The target was a toxin from Bacteroidota, or possibly one domain of that protein. Its binding site lay mostly on helices, together with a strand near the amino terminus, and offered a mixture of aromatic, aliphatic and charged side chains.

Target sequence: MVSYKFTKEAILDLSEIWNYTIETWSEKQADKYYGLIINECNLLAKSPELGRSYFEVYPGLFGQKIAKHIIFYRRLDHSTIEIARILHEIRDLNNELNPTKQ

The starting design was a helical minibinder of 88 residues: EEEEEEKEELFKRLMALLPALIDEGDPEKAVSALEEAVKSAGGLSPEEVEDIFADVILKFEDPEYLQKAIYLFLRLRYRLRKERKKEQ

Computed backbone of the complex, before any changes:
């Protein structure tokens, strides 16, 4: 199992993360962080059980923390995951997923 | 409609260009070529161009091509936004 897809929202999330990182830190750090996130996506495609369940937020949703973000994904079938969102663990999670309190 | 034809034309152009640009392995040249292609598309807004590019990215199934296509997309988007800021 080495395949994944991205939603348009996840692609835009990646673009915003890269933009923020390049303007806040540097292009070198932005590229490094992009690589870190992509490597984690590749790992999750191979081992989708690594993420924790977030079904209390949305049915069938899983999440994997990487640095300051959480990669949210779901399984499409036995060989493919879909990266649904990549959200900042504090700022975006409170606003975008509106988690029931915890 | 005429706007739909421009979107379809850009989509087809990007579908043809992206694999070759990724295979070249030079992101800077790839982004410059992509910038030229989207600017020559004419009357599409930046949001429309970005949406079409994302649609093209969604067609890739090979993870290596997918992640490289996304990388080129975010670099292009950043460059275009920077040019708009420098516009005085």
């Amino acid at each position: 199992m080495v395949s994944y897809k991205f939603t348009k929202e996840a692609i835009l999330d990646l673009s915003e993360i890269w933009n923020y990182t390049i303007e806040t830190w540097s292009e070198k750090q932005a590229d490094k962080y992009y690589g870190l996130i992509i490597n984690e996506c590749n790992l999750l495609a191979k081992s989708p059980e690594l993420g924790r369940s977030y079904f209390e937020v949305y049915p069938g949703l899983f999440g994997q923390k990487i640095a300051k973000h959480i990669i949210f994904y779901r399984r499409l079938d036995h060989s493919t995951i879909e990266i649904a969102r990549i959200l900042h663990e504090i700022r975006d999670l409170n606003n975008e997923l509106n988690p029931t309190k915890q | 409609e005429e706007e739909e034809e421009e979107k379809e034309e850009l989509f087809k152009r990007l579908m043809a260009l992206l694999p070759a640009l990724i295979d070249e392995g030079d992101p800077e040249k790839a982004v410059s070529a992509l910038e030229e292609a989207v600017k020559s598309a004419g009357g599409l807004s930046p949001e429309e161009v970005e949406d079409i590019f994302a649609d093209v990215i969604l067609k890739f199934e090979d993870p290596e091509y997918l992640q490289k296509a996304i990388y080129l997309f975010l670099r292009l988007r950043y460059r275009l936004r920077k040019e708009r800021k420098k516009e005085q």

All structures and effects on binding described here were computed estimates, presumably reasonable but never measured.

In the starting complex, the binder's third helix placed D51, A54, D55 and L58 around target K8, and I57 against target I11. Its fourth helix ran along the site, from P63 and L66 at the target strand, through I70, Y71 and L74 beside target Y34, to R75 and Y78 at target W18. Each mutant was made from the best design so far, the incumbent, and compared with it. Substitutions were always in the binder.

Applied to the starting design, L74→Q + R75→L + R81→M was predicted to be highly detrimental to binding. On the fourth helix, Q74 still lay against target S15, W18 and Y34, but brought a polar amide into largely aromatic surroundings. L75 kept the contact with target W18 while giving up the salt bridge to E27, and M81, like the arginine before it, only grazed the target. Burying the amide and losing the charge pair were both plausible costs, although their shares could not be separated.

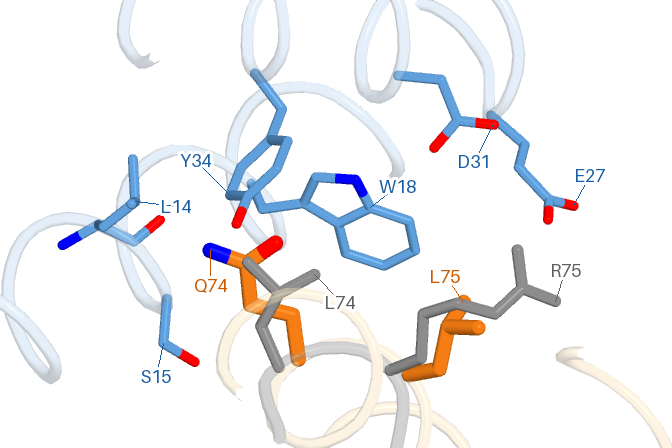
L74→Q + R75→L near target S15, W18, E27 and Y34, with old side chains in gray, new ones in orange and target residues in blue. Dashes in these pictures mark polar contacts in a single prediction; only those that persist from model to model count as bonds in the text.

Predicted binding by the I70→P mutant resembled that of the incumbent, which was retained. Isoleucine had touched target F6, I11 and Y34, whereas proline reached only F6. Proline also tends to disturb a helix, so the tolerance was surprising. New contacts from binder L58 to target I11 and from binder F73 to target S15 may have compensated.

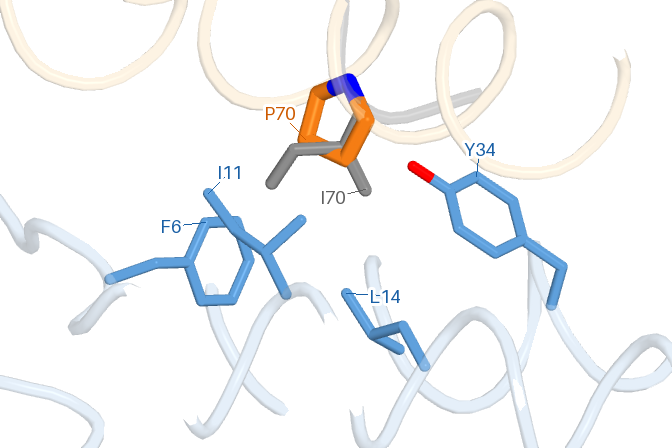
I70→P beside target F6, I11, L14 and Y34.

The L74→F mutant was expected to be a worse binder. Phenylalanine preserved the leucine's contacts with target S15, W18 and Y34 and added L14, but binder Y71 lost its backbone hydrogen bond with target Y34. The larger, rigid ring may have crowded the helix away from its best fit. An added contact, in other words, did not guarantee an improvement.

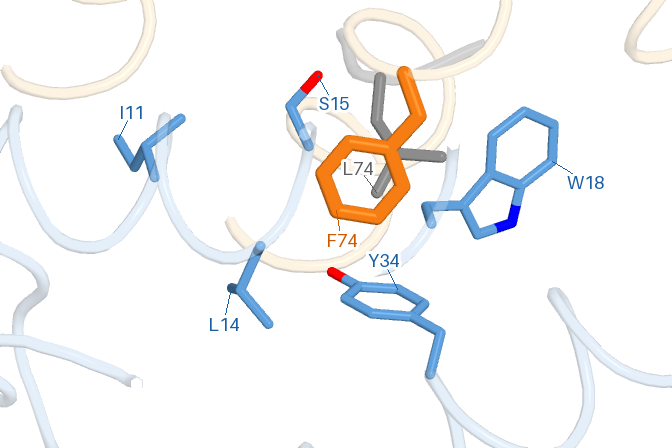
L74→F among target I11, L14, S15, W18 and Y34.

According to the prediction, D55→A + F73→L + R81→Q decreased binding. Alanine at 55, on the third helix, abolished a salt bridge to target K8. Binder F73 had rested on target I11 and L12, while the smaller leucine scarcely reached I11, and position 81 stayed at the fringe of target N19. Binder E50 picked up contacts with target L12 and S15, apparently too little to offset the combined losses.

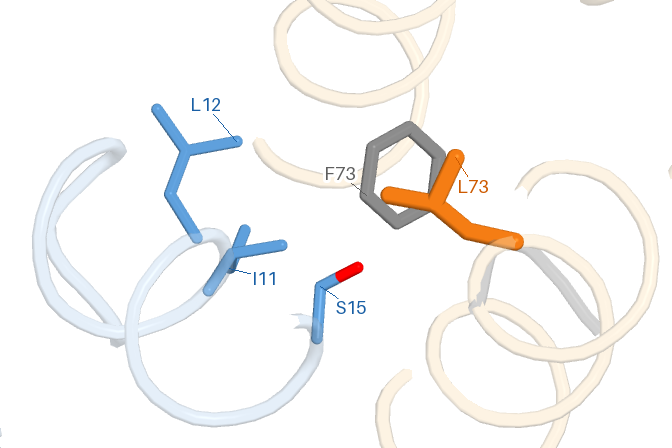
F73→L next to target I11, L12 and S15.

Introduced together, I57→G + Q67→K + R75→E was predicted to harm binding. Glycine removed most of the packing of position 57 on target I11. K67 traded the glutamine's contact with target I38 for packing on W18 and Y34 and a salt bridge to D31. E75 lost target W18 and E27, as might be expected when an acid replaces the positive partner of another acid. The whole binder also shifted, taking its I70 off target F6 and I11, so the new salt bridge came with poorer hydrophobic packing elsewhere.

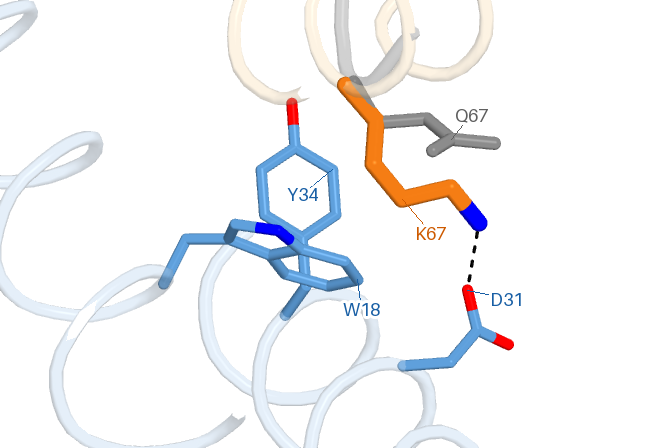
Q67→K near target W18, D31 and Y34, with the old binder laid onto the new pose.

Computed binding by the L66→W + I70→V + L74→I mutant trailed that of the incumbent. At the target strand, W66 touched Y4 and K5 where leucine had touched Y4 and F6. V70 kept the isoleucine's partners and I74 added target L14, while binder I57 lost target I11. All these fourth-helix positions remained hydrophobic, which suggested that shape mattered as well as nonpolar character.

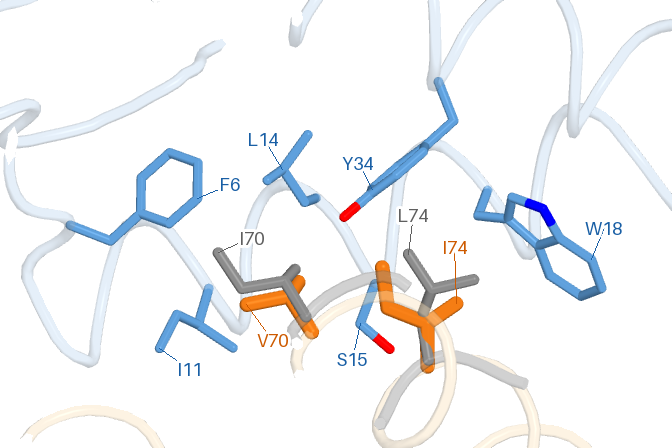
I70→V + L74→I amid target F6, I11, L14, S15, W18 and Y34.

The L66→Q mutant was modelled as a poorer binder. Leucine, near the start of the fourth helix, had lain against the rings of target Y4 and F6. Glutamine merely brushed target K5 and F6, and the backbone hydrogen bond between binder Y71 and target Y34 disappeared. A polar amide was presumably an inferior cover for this aromatic patch.

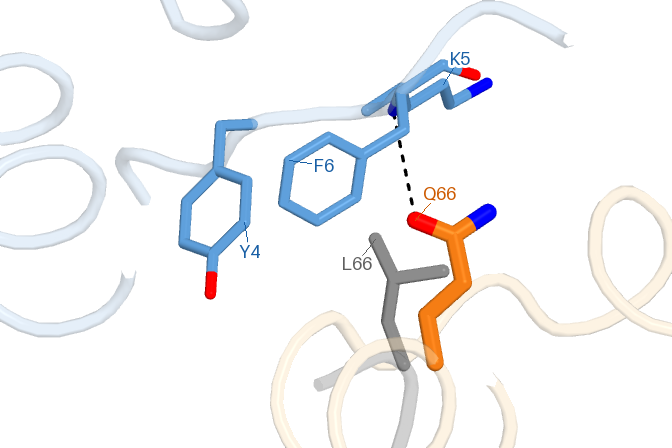
L66→Q beside target Y4, K5 and F6.

In the calculation, Y78→M weakened binding. The tyrosine, farther along the fourth helix, had spread across target W18, N19, I22 and E23, but methionine held only I22. Binder F73 also lost target L12. A thin, flexible side chain seemed unable to replace the broad face of the ring.

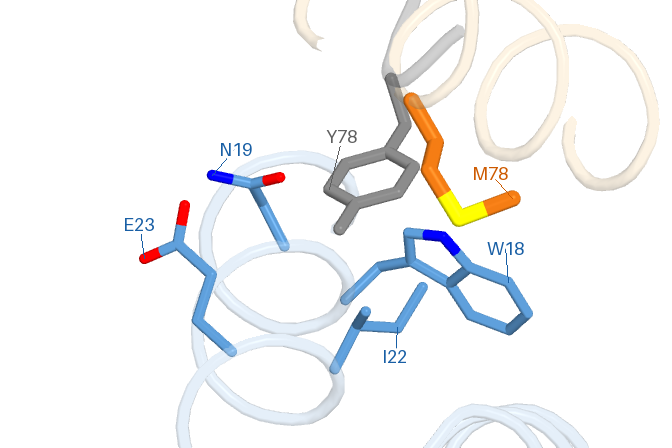
Y78→M with target W18, N19, I22 and E23.

Applied to the starting design, L74→A was predicted to benefit binding, and this mutant became the incumbent. Alanine kept contact with target S15 and W18, relinquished Y34 and gained a backbone hydrogen bond with N19. Nearby, binder I70 now reached target L14, and binder Y71 reached target W18. Binder L58 also gained target I11, though it had done so in unsuccessful mutants too.

A likely reading was that the small side chain let the fourth helix settle closer to the target. This agreed with the setback from phenylalanine, and was compatible with those of the combinations containing glutamine or isoleucine at 74.

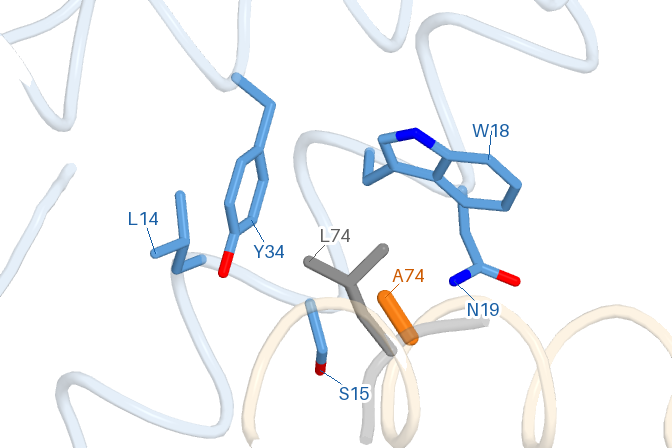
L74→A among target L14, S15, W18, N19 and Y34.

With A74 carried forward, predicted binding by the E61→K + F73→I + R75→Q mutant fell far behind that of the incumbent. Binder F73 had covered target I11, L12 and S15, whereas isoleucine only skimmed S15. Q75 stayed on target W18 but had no charge to pair with E27. Loop position 61 lost a marginal contact with target S3, and binder Y78 parted from target E23. Changes at 73 and 75 had again accompanied a decline, although neither was tested alone.

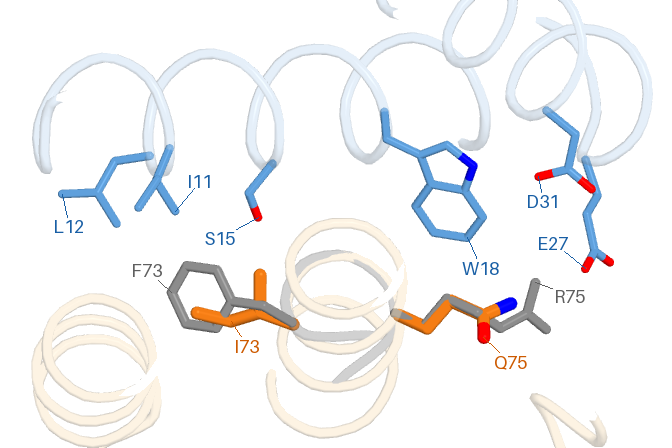
F73→I + R75→Q near target I11, L12, S15, W18 and E27.

D51→Q was, by prediction, probably a neutral change, and it was not kept. On the third helix, the aspartate's salt bridge to target K8 became a hydrogen bond from glutamine. With binder D55 still supplying a negative charge to that lysine, an uncharged polar partner at 51 appeared sufficient.

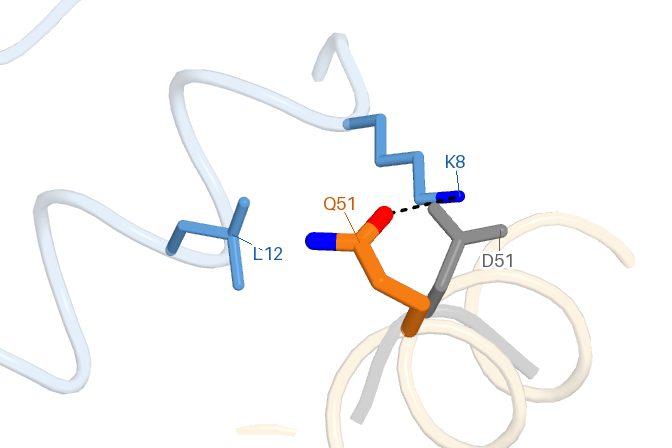
D51→Q beside target K8 and L12.

According to the modelling, I70→W greatly decreased binding. Isoleucine had fitted among target F6, I11, L14 and Y34. Tryptophan left F6 and I11 and lay instead against target L14, S15, W18 and Y34. Binder P63 and L66 both lost target Y4, and binder Y71 lost its backbone hydrogen bond with target Y34. Since the compact proline had been tolerated in the starting design, excess bulk prying this end of the helix away was the likeliest cause.

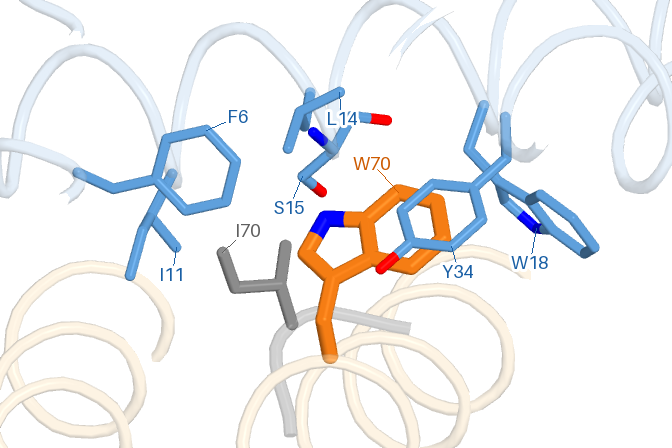
I70→W amid target F6, I11, L14, S15, W18 and Y34.

Applied to the incumbent, G25→D + D55→S + D62→N was predicted to be neutral for binding, and it was not adopted. Loop positions 25 and 62 had no lasting contact with the target before or after. Serine at 55 gave up the salt bridge to target K8, but binder D51 retained its own. Taken with the result at 51, this suggested that either aspartate could be spared while the other remained.

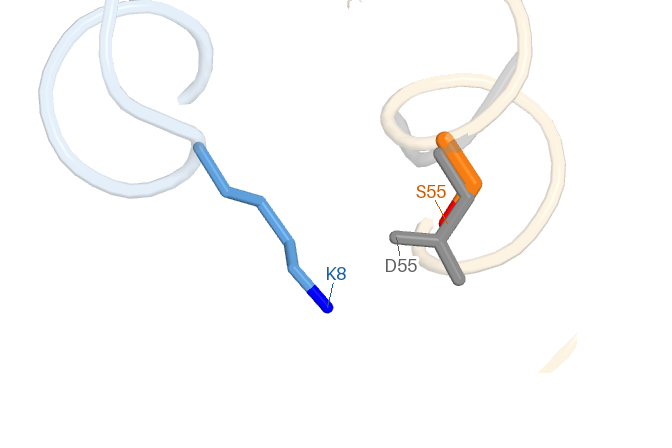
D55→S next to target K8.

Modelled binding by the E36→S mutant was much like that of the incumbent, which stayed in place. Position 36 lay on the second helix, where neither glutamate nor serine engaged the target, and the interface contacts were unchanged.

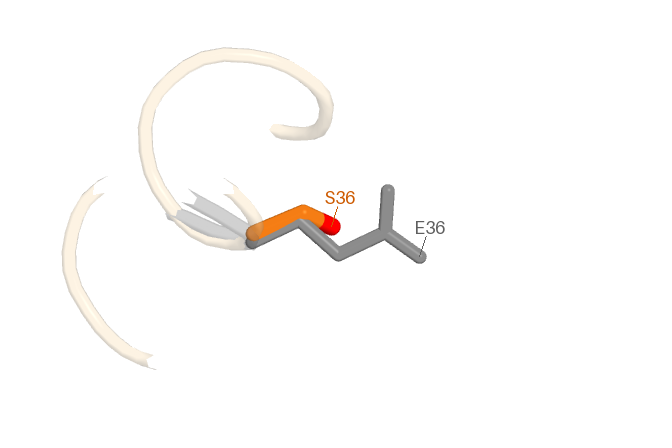
E36→S, with no target residue near enough to be drawn.

The A54→D + I70→F + R81→T mutant was expected to be a far worse binder. Its position on the target could not be predicted reliably, so only the old contacts offered clues. In the incumbent, A54 had lain against target K8, I70 had occupied the hydrophobic patch around target F6 and I11, and R81 had formed a salt bridge with target E16. An aromatic ring at 70 may have crowded the site, as inferred for tryptophan, but the added charge at 54 or the removed charge at 81 could also have contributed.

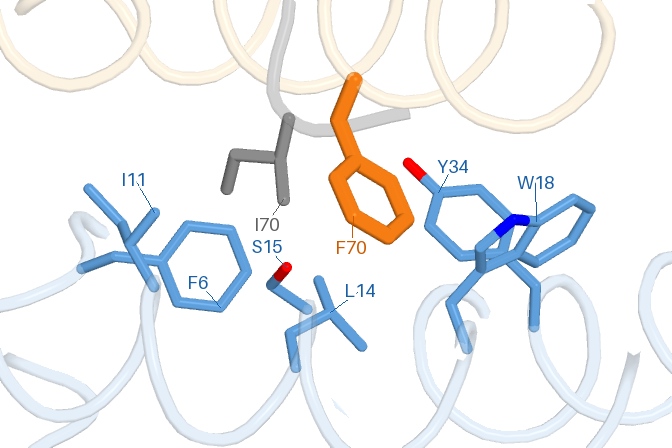
I70→F with target F6, I11, L14, S15, W18 and Y34.

By the computed estimate, K85→R left binding essentially unaffected, and the incumbent stood. Near the end of the fourth helix, arginine turned a glancing contact with target E23 into a salt bridge. Binder Y78 meanwhile lost its hydrogen bond to the same glutamate, so one polar interaction may simply have replaced another.

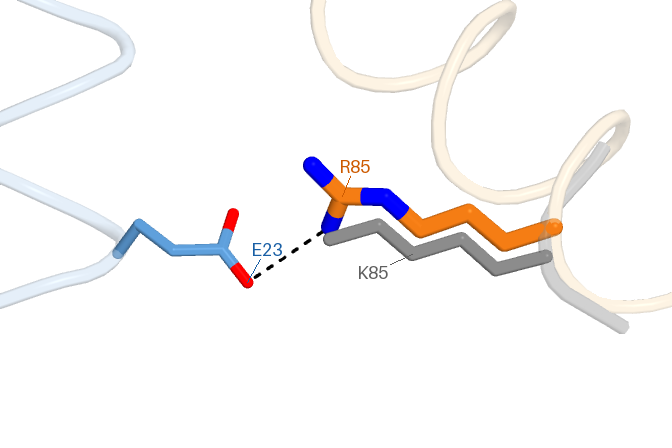
K85→R beside target E23.

Added to the incumbent, L18→F + A20→V + Y65→E was predicted to be beneficial for binding, and the mutant took its place. Positions 18 and 20 lay on the first helix and 65 on the fourth, and none made steady contact with the target before or after. Elsewhere, binder P63 gained a backbone hydrogen bond with target Y4, and binder R77 gained a hydrogen bond to the backbone of target L12, while binder Y78 lost its hydrogen bond to target E23. An adjustment in the binder's own packing was possible, but the contacts did not establish a cause, and no single substitution could be credited.

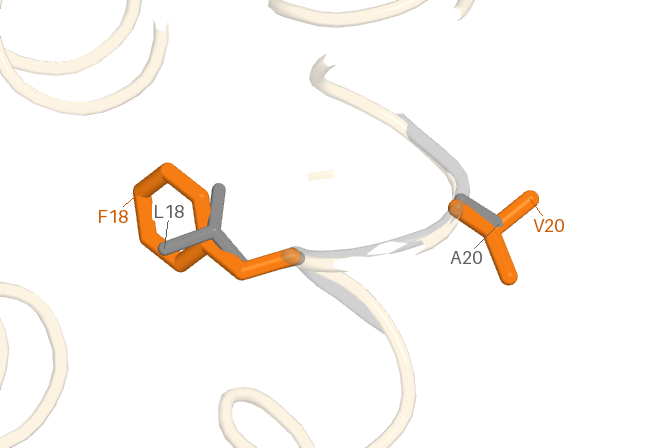
L18→F + A20→V, with no target residue close enough to appear.

The best design overall thus carried L18→F + A20→V + Y65→E + L74→A. It was predicted to bind better than the starting design, with a confidently modelled interface.

Final sequence: EEEEEEKEELFKRLMALFPVLIDEGDPEKAVSALEEAVKSAGGLSPEEVEDIFADVILKFEDPEELQKAIYLFARLRYRLRKERKKEQ

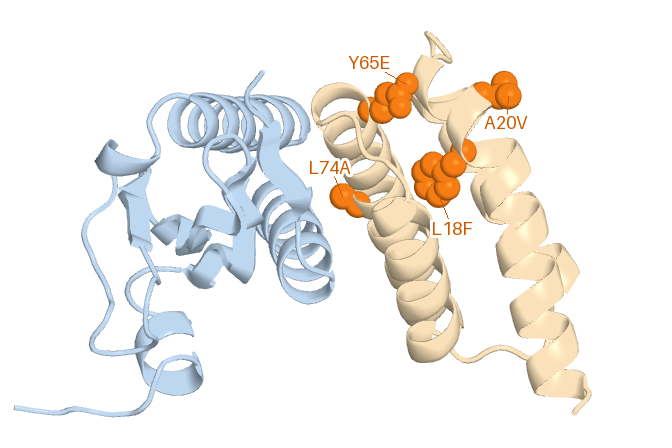
The whole final complex, with the target in pale blue, the binder in pale orange and side chains that differ from the start as orange spheres.

For this target, the predictions favored a binder whose fourth helix lay close against the site, with side chains sized to their places. They preferred alanine at 74, facing target S15 and W18, and a compact nonpolar residue such as isoleucine at 70, facing target F6 and I11. Leucine suited 66, against target Y4 and F6, and a broad tyrosine ring suited 78, over target W18 and I22. Keeping F73 on target I11 and L12, and R75 paired with target E27, also seemed favorable, although that evidence came only from combined substitutions.

Around this core, the favored designs offered target K8 an acid at binder position 51 or 55. In the final complex, binder Y71 hydrogen-bonded to target D31, and binder R77 and R81 paired with target E16, though none of these was tested alone. The predictions disfavored added aromatic bulk at 70 or 74, a polar amide at 66, a slender side chain in place of the ring at 78, and combinations that removed the ring at 73 or the positive charge at 75.